Scientist: The target is an Ada DNA repair metal-binding domain-containing protein from a Hyphomicrobiales bacterium: MQKETTIDENDPRWLSVLARENLGVPPFLYAVKTMGIYCLIGCSSRAPLLKNVEFFDLPEQAEQAGHRACKKCKPNQNWKSHTLKVLGLFK

The starting binder is a nanobody: QVQLQESGGGLVQAGGSLRLSCAASGNISSFYLMGWYRQAPGKEREFVAAIFRDGETYYADSVKGRFTISRDNAKNTVYLQMNSLKPEDTAVYYCASNGGYYWGQGTQVTVSS

Predicted complex (target, then binder):
Amino acid sequence: MQKETTIDENDPRWLSVLARENLGVPPFLYAVKTMGIYCLIGCSSRAPLLKNVEFFDLPEQAEQAGHRACKKCKPNQNWKSHTLKVLGLFK
Amino acid sequence: QVQLQESGGGLVQAGGSLRLSCAASGNISSFYLMGWYRQAPGKEREFVAAIFRDGETYYADSVKGRFTISRDNAKNTVYLQMNSLKPEDTAVYYCASNGGYYWGQGTQVTVSS
Repeated sequence: MQKETTIDENDPRWLSVLARENLGVPPFLYAVKTMGIYCLIGCSSRAPLLKNVEFFDLPEQAEQAGHRACKKCKPNQNWKSHTLKVLGLFK
Repeated sequence: QVQLQESGGGLVQAGGSLRLSCAASGNISSFYLMGWYRQAPGKEREFVAAIFRDGETYYADSVKGRFTISRDNAKNTVYLQMNSLKPEDTAVYYCASNGGYYWGQGTQVTVSS
């Protein structure tokens, strides 16, 4: 249904997108609205513009919003392993 | 927002058992990965067990074979069955969502010899 309409440039999720590294927030996905794709943090795709980004907590929410899984990071297949990695459970 | 409430801690003799419960409320996406951590006096908080929404589990080596994590998704409740308890299991046990971004106030488990 509804996501926040405005993302602050200091939002830790946005800063994580820029850093290509989770900066201490719960695991999340970002979508690039102009491309219609959603990605994991750390994806090798080019960085999006802040105004084109939308955040989701689960792959199914991003898909319900109309985005498809990025073919590079494959968030629909890799979400569980990504979550474990971000949370440090396998280090 | 997420709220986690642990229960079931207490004093038990070595070799005994306890079952911890964690009632969770709030944003359902926060319950994709639930788990238990513990912190003994003077030590850093350490991972104990985790369970995904689909039931897949993961355990620290120190508890594998003795502890069992489970969940009841209808009740948004996670359980930790602790068997063959040892004095080194003495700690405050914390329920956690998403690996510790959200956790409760903790429940004390004390294992006497």

Where do they meet?

Colleague: Nothing here has been made or assayed, so structures and binding effects are all predictions. Numbering runs sequentially along each chain, without an antibody scheme.

The site spans helices and loops. In the binder's CDR1, S29 hydrogen-bonds to target D57, Y32 rests against target L58 and W79, and L33 meets target L87. In CDR2, F52 lies on target K80 and L84, and Y58 on target L89 and F90. Binder R53 forms a salt bridge with target E60, while binder D54 and E56 both pair with target K80. Framework F47 contacts target L89, and CDR3 reaches the target loop around P26.

Scientist: What does E56W do in CDR2?

Colleague: It is predicted to be deleterious. The glutamate forms a salt bridge with target K80, and with tryptophan there the binder has no reliable placement. Trading a complementary charge for a bulky neutral ring is the likely cost. The starting design remains the parent sequence, the one the next edit builds on.

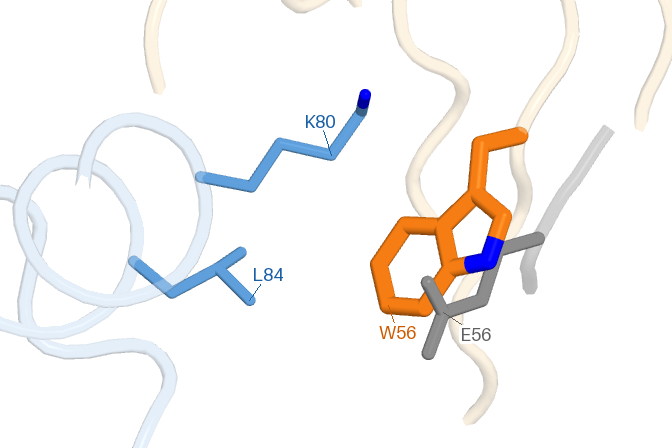
E56W is shown with the old side chain in gray, the new one in orange, and target K80 and L84 in blue. In every panel, a dashed line is a polar contact in that particular model; some don't hold up in repeat predictions, and the text doesn't count them.

Scientist: What about Y101S, in CDR3?

Colleague: That edit is predicted to be strongly beneficial. The tyrosine lies against target G24, V25, P26, P27 and L87 and hydrogen-bonds to the V25 backbone. Serine only grazes P26, but elsewhere binder E56 gains a contact with target K91.

Perhaps the large ring holds the binder in a less favorable position, and a smaller side chain lets CDR2 settle. A residue with many contacts is not necessarily an asset. Y101S enters the parent sequence.

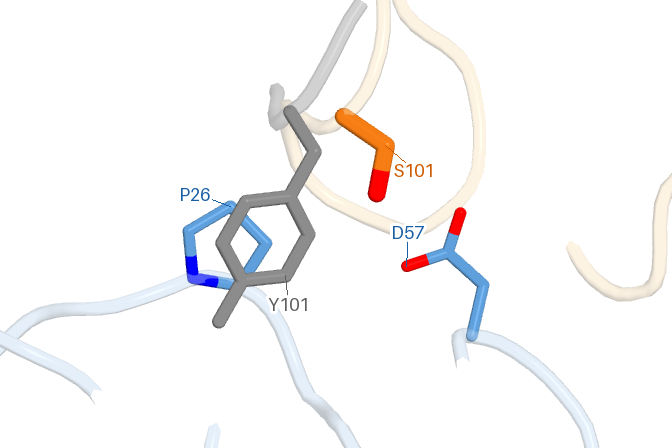
Y101S is shown with target P26 and D57, the old binder overlaid on the new pose.

Scientist: How does Y58E fare in CDR2?

Colleague: It is predicted to be very harmful. In the parent sequence, this tyrosine nestles against target L84, L89, F90 and K91, whereas the glutamate variant cannot be placed with confidence. That largely hydrophobic patch suits an aromatic ring and probably offers little compensation for stripping water from a carboxylate.

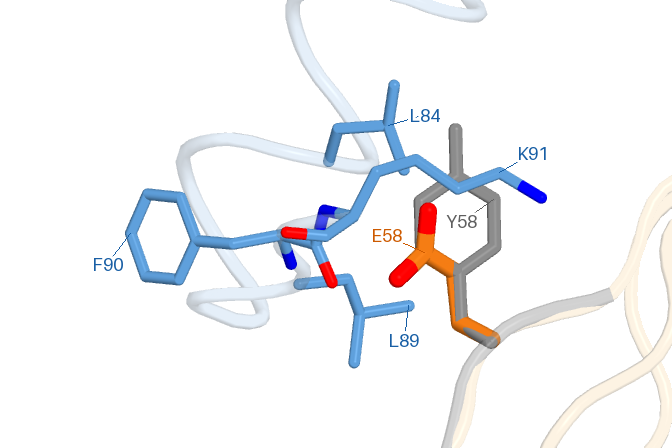
Y58E is overlaid on the earlier design's pose, beside target L84, L89, F90 and K91.

Scientist: And N98D, in CDR3?

Colleague: The prediction is that it is deleterious, so N98 stays. Asparagine and aspartate both just brush target P26 and P27, and the contacts leave the result unexplained. Since their shapes are so alike, the added negative charge may be responsible.

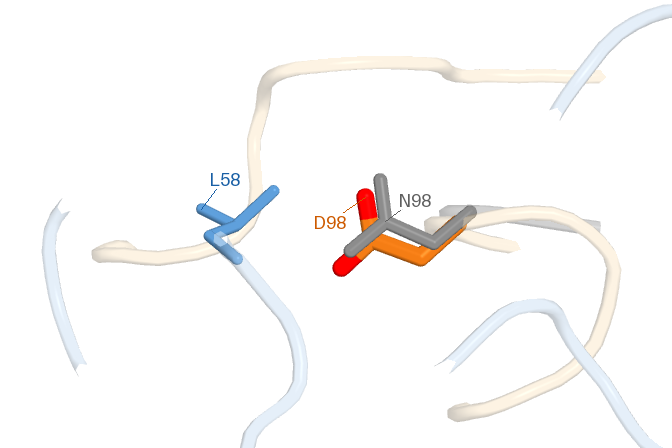
Binder edit N98D is shown with target L58.

Scientist: What happens next door with G99R?

Colleague: This round is predicted to be highly deleterious. The glycine makes glancing contact with target L87, and arginine leaves the binding arrangement uncertain. There may be no room for a long, charged side chain beside that leucine, or the loop may need glycine's backbone freedom.

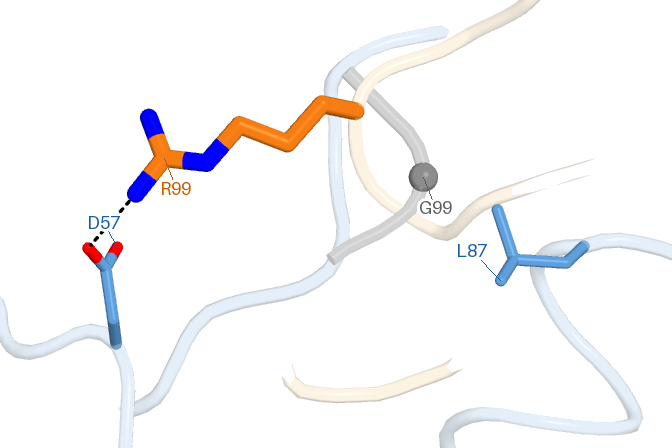
G99R is shown with target D57 and L87.

Scientist: In CDR1, what comes of Y32V?

Colleague: A large harmful effect is predicted. In the parent sequence, binder Y32 spans target L58 and the helical residues W79, K80 and T83. With valine, no dependable pose emerges. Valine is hydrophobic, but it is short and branched, and presumably cannot cover the surface that the ring does.

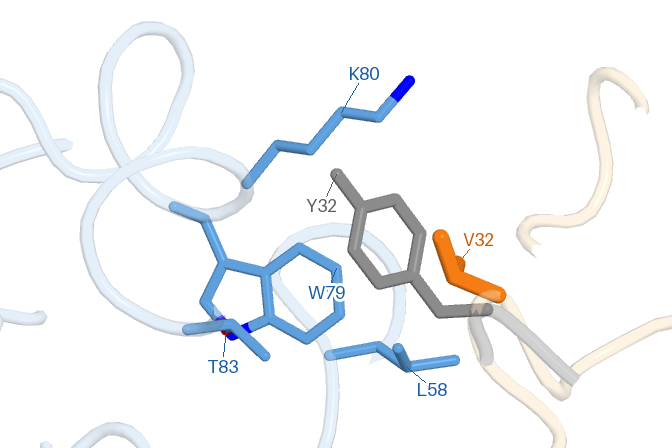
Y32V appears with target L58, W79, K80 and T83.

Scientist: Back in CDR3, what does S101G do?

Colleague: It is predicted to be strongly deleterious. Serine's light touch on target P26 seems little to lose, yet without it the binder has no convincing position. Smaller is therefore not always better here. Glycine may loosen the loop too much, though the contacts cannot establish that. The parent sequence keeps serine.

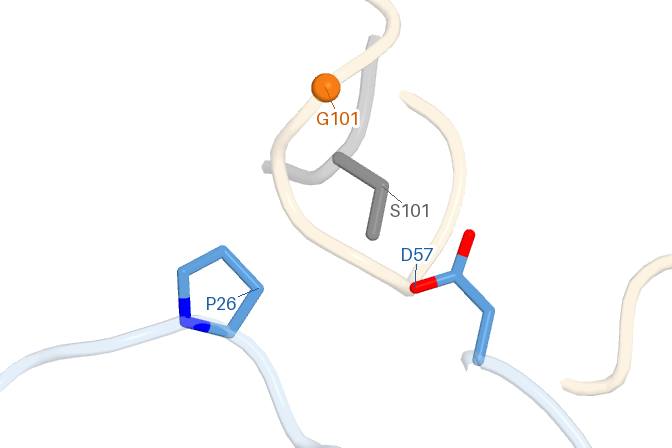
S101G is overlaid on the earlier design's pose, with target P26 and D57.

Scientist: How about Y58R in the binder?

Colleague: Arginine is predicted to be very harmful there. The tyrosine's fit against target L84, L89, F90 and K91 gives way to an uncertain complex. A positive charge fares poorly just as a negative one does, which suggests that the patch prefers a neutral surface. Repulsion from K91 could add to the cost.

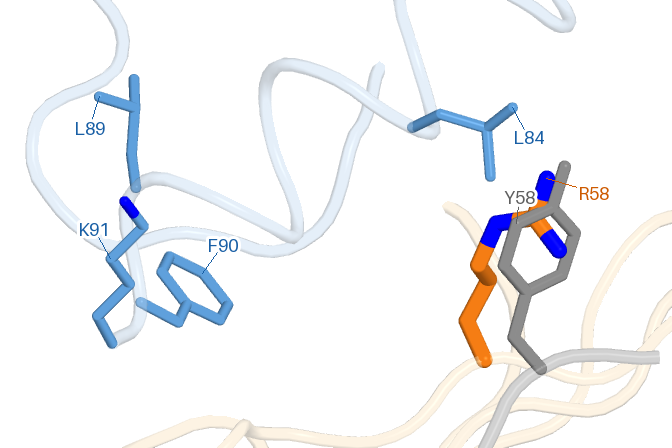
Y58R is shown with target L84, L89, F90 and K91.

Scientist: And Y58D at the same position?

Colleague: That too is predicted to be highly deleterious, and no trustworthy pose replaces the tyrosine's packing. Aspartate carries glutamate's charge with even less reach, so it is probably a poor partner for the target's leucines and F90. Binder Y58 is retained.

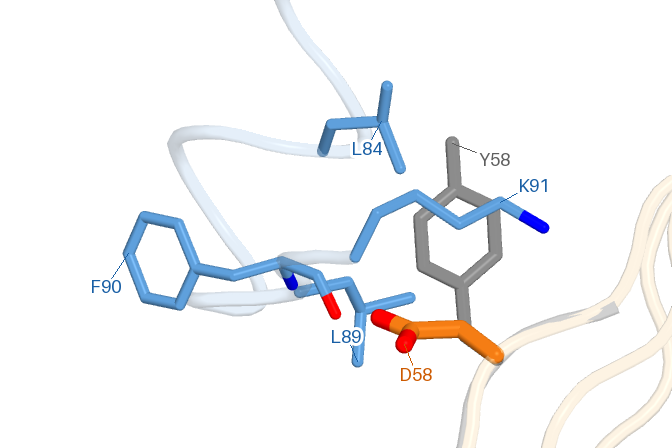
Y58D is overlaid on the earlier design's pose, next to target L84, L89, F90 and K91.

Scientist: What is the effect of Y32S?

Colleague: It is predicted to be severely harmful. Where tyrosine lies across target L58, W79, K80 and T83, the serine variant has no well-defined placement. Serine keeps a hydroxyl but drops the ring, so a hydroxyl alone, held close to the backbone, appears insufficient.

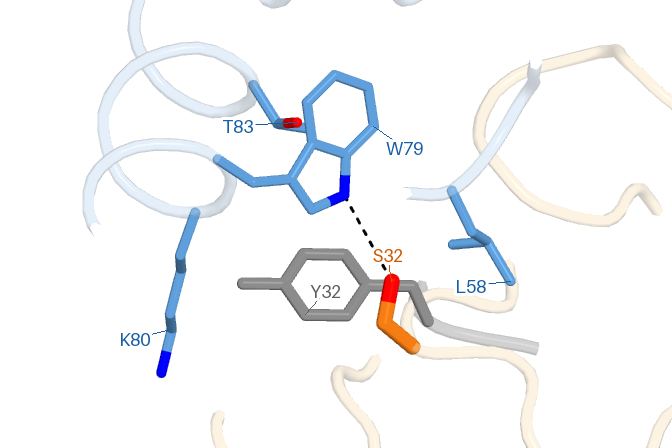
Y32S is shown with target L58, W79, K80 and T83.

Scientist: What about Y32M?

Colleague: Methionine is also predicted to be strongly deleterious. It is long and nonpolar, yet the binder again cannot be positioned reliably once the tyrosine's contacts are removed. Together with valine and serine, this suggests that the surface around target W79 favors a broad, rigid ring. Binder Y32 stays.

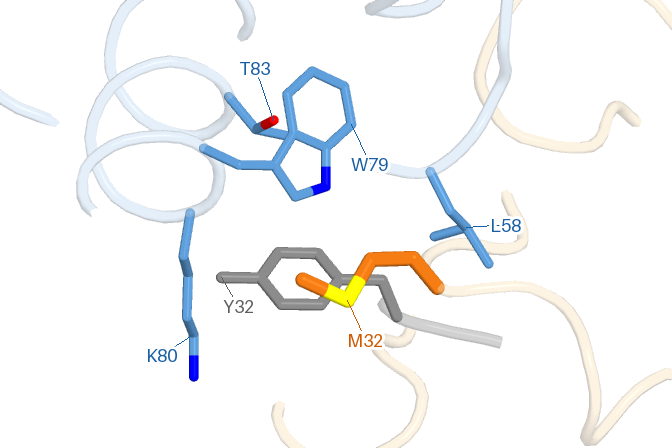
Y32M appears beside target L58, W79, K80 and T83.

Scientist: How does G100A turn out in CDR3?

Colleague: The edit is predicted to be very harmful. Glycine skims target P26, while alanine has no consistent target contact. The losses appear in CDR2: binder E56 no longer rests on target K91, the backbone hydrogen bond linking binder T57 to K91 disappears, and binder Y58 leaves target L89. One added methyl group seems able to disturb the seating of another loop.

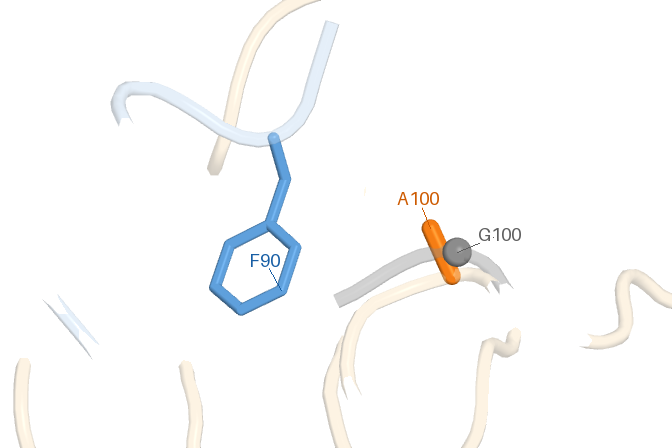
G100A is shown with target F90, the old binder overlaid on the new pose.

Scientist: And G100R?

Colleague: A strongly deleterious effect is predicted. Arginine swaps glycine's faint contact with target P26 for a faint one with L87, and the same CDR2 contacts with target K91 and L89 are lost. Such different side chains causing the same losses points to the removal of glycine as the likely problem.

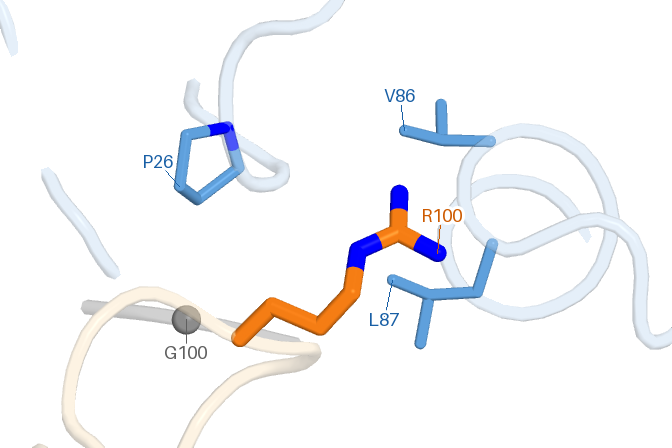
G100R is shown with target P26, V86 and L87.

Scientist: What does the round with G100S give?

Colleague: It is predicted to be highly harmful. Serine lightly touches target V25 as well as P26, and the binder moves. Binder F47 gains contact with target L87, and binder G99 forms a backbone-to-backbone hydrogen bond with target P27. However, binder E56 and T57 lose target K91, and binder Y58 loses target F90.

All three replacements cost the K91 contacts, so glycine may permit a CDR3 shape that keeps CDR2 in place. G100 remains in the parent sequence.

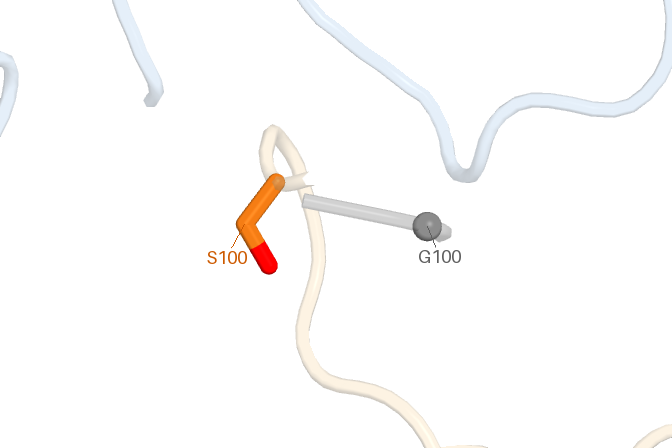
G100S is shown with the old binder overlaid on the new pose and no target residue near enough to draw.

Scientist: Moving to CDR2, what about D54W?

Colleague: That is predicted to be severely deleterious. The aspartate forms a salt bridge with target K80, and the tryptophan variant lacks a credible pose. As at binder position 56, a large ring seems a poor substitute for an acid facing this lysine.

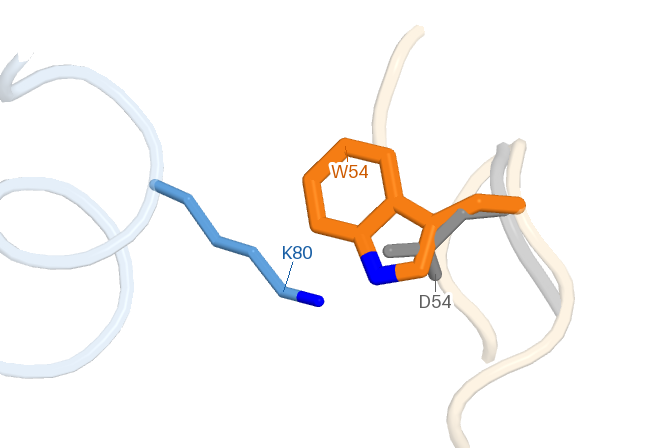
D54W is overlaid on the earlier design's pose, with target K80.

Scientist: How does D54E fare?

Colleague: It is predicted to be very harmful as well. Glutamate keeps the charge that pairs with target K80, yet the complex becomes uncertain. Charge alone is apparently not enough. The extra methylene may misplace the carboxylate, or aspartate may help shape the CDR2 turn. D54 is kept.

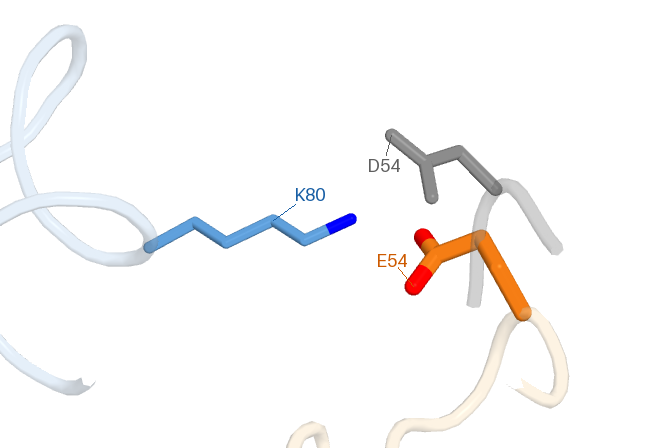
D54E is shown with target K80.

Scientist: What does S101T do in CDR3?

Colleague: It is predicted to be helpful, and it joins the parent sequence. Threonine keeps serine's slight contact with target P26 and also brushes target D57. Those touches explain little on their own. Its branched side chain may steady the loop while avoiding tyrosine's bulk, which would also fit the poor result for glycine.

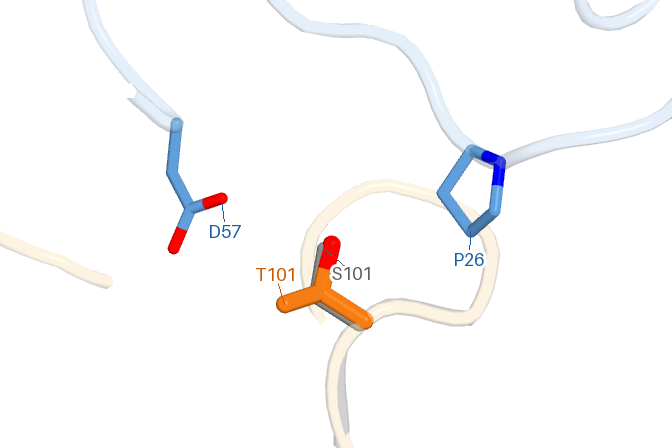
S101T is shown with target P26 and D57.

Scientist: Which design comes out best overall?

Colleague: The one carrying threonine at position 101: QVQLQESGGGLVQAGGSLRLSCAASGNISSFYLMGWYRQAPGKEREFVAAIFRDGETYYADSVKGRFTISRDNAKNTVYLQMNSLKPEDTAVYYCASNGGTYWGQGTQVTVSS

It differs from the start only by Y101T, reached by way of serine. That net change is predicted to be strongly beneficial, although confidence in the modelled interface is only moderate.

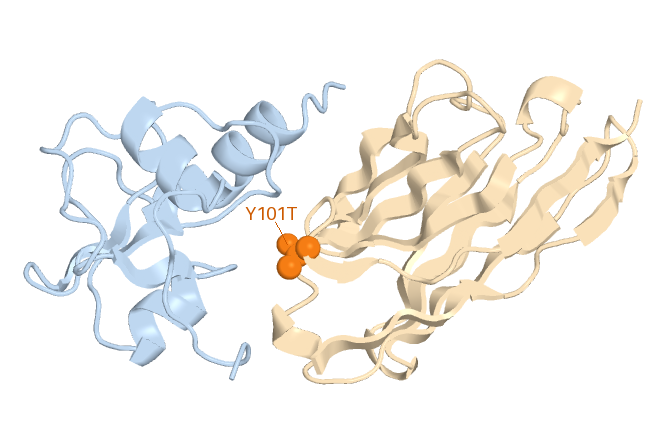
The whole final complex is shown with the target in pale blue, the binder in pale orange and the side chain from Y101T as orange spheres.

Scientist: So what does this target want from a binder?

Colleague: The predictions favor aromatic rings on two patches: binder Y32 against target L58 and W79, and binder Y58 against target L84, L89, F90 and K91. They favor acids facing target K80, specifically aspartate at binder position 54, along with E56. Binder E56 and T57 also engage target K91. Binder F47 and F52 add packing and R53 pairs with target E60, though no edit probes those three or T57.

In CDR3, the predictions favor N98, glycines at 99 and 100, and a small polar side chain at 101, with threonine the best of those tried. They argue against nonaromatic replacements at 32, charges at 58, tryptophan in place of either acid, side chains at 99 or 100, and either a bulky ring or glycine at 101.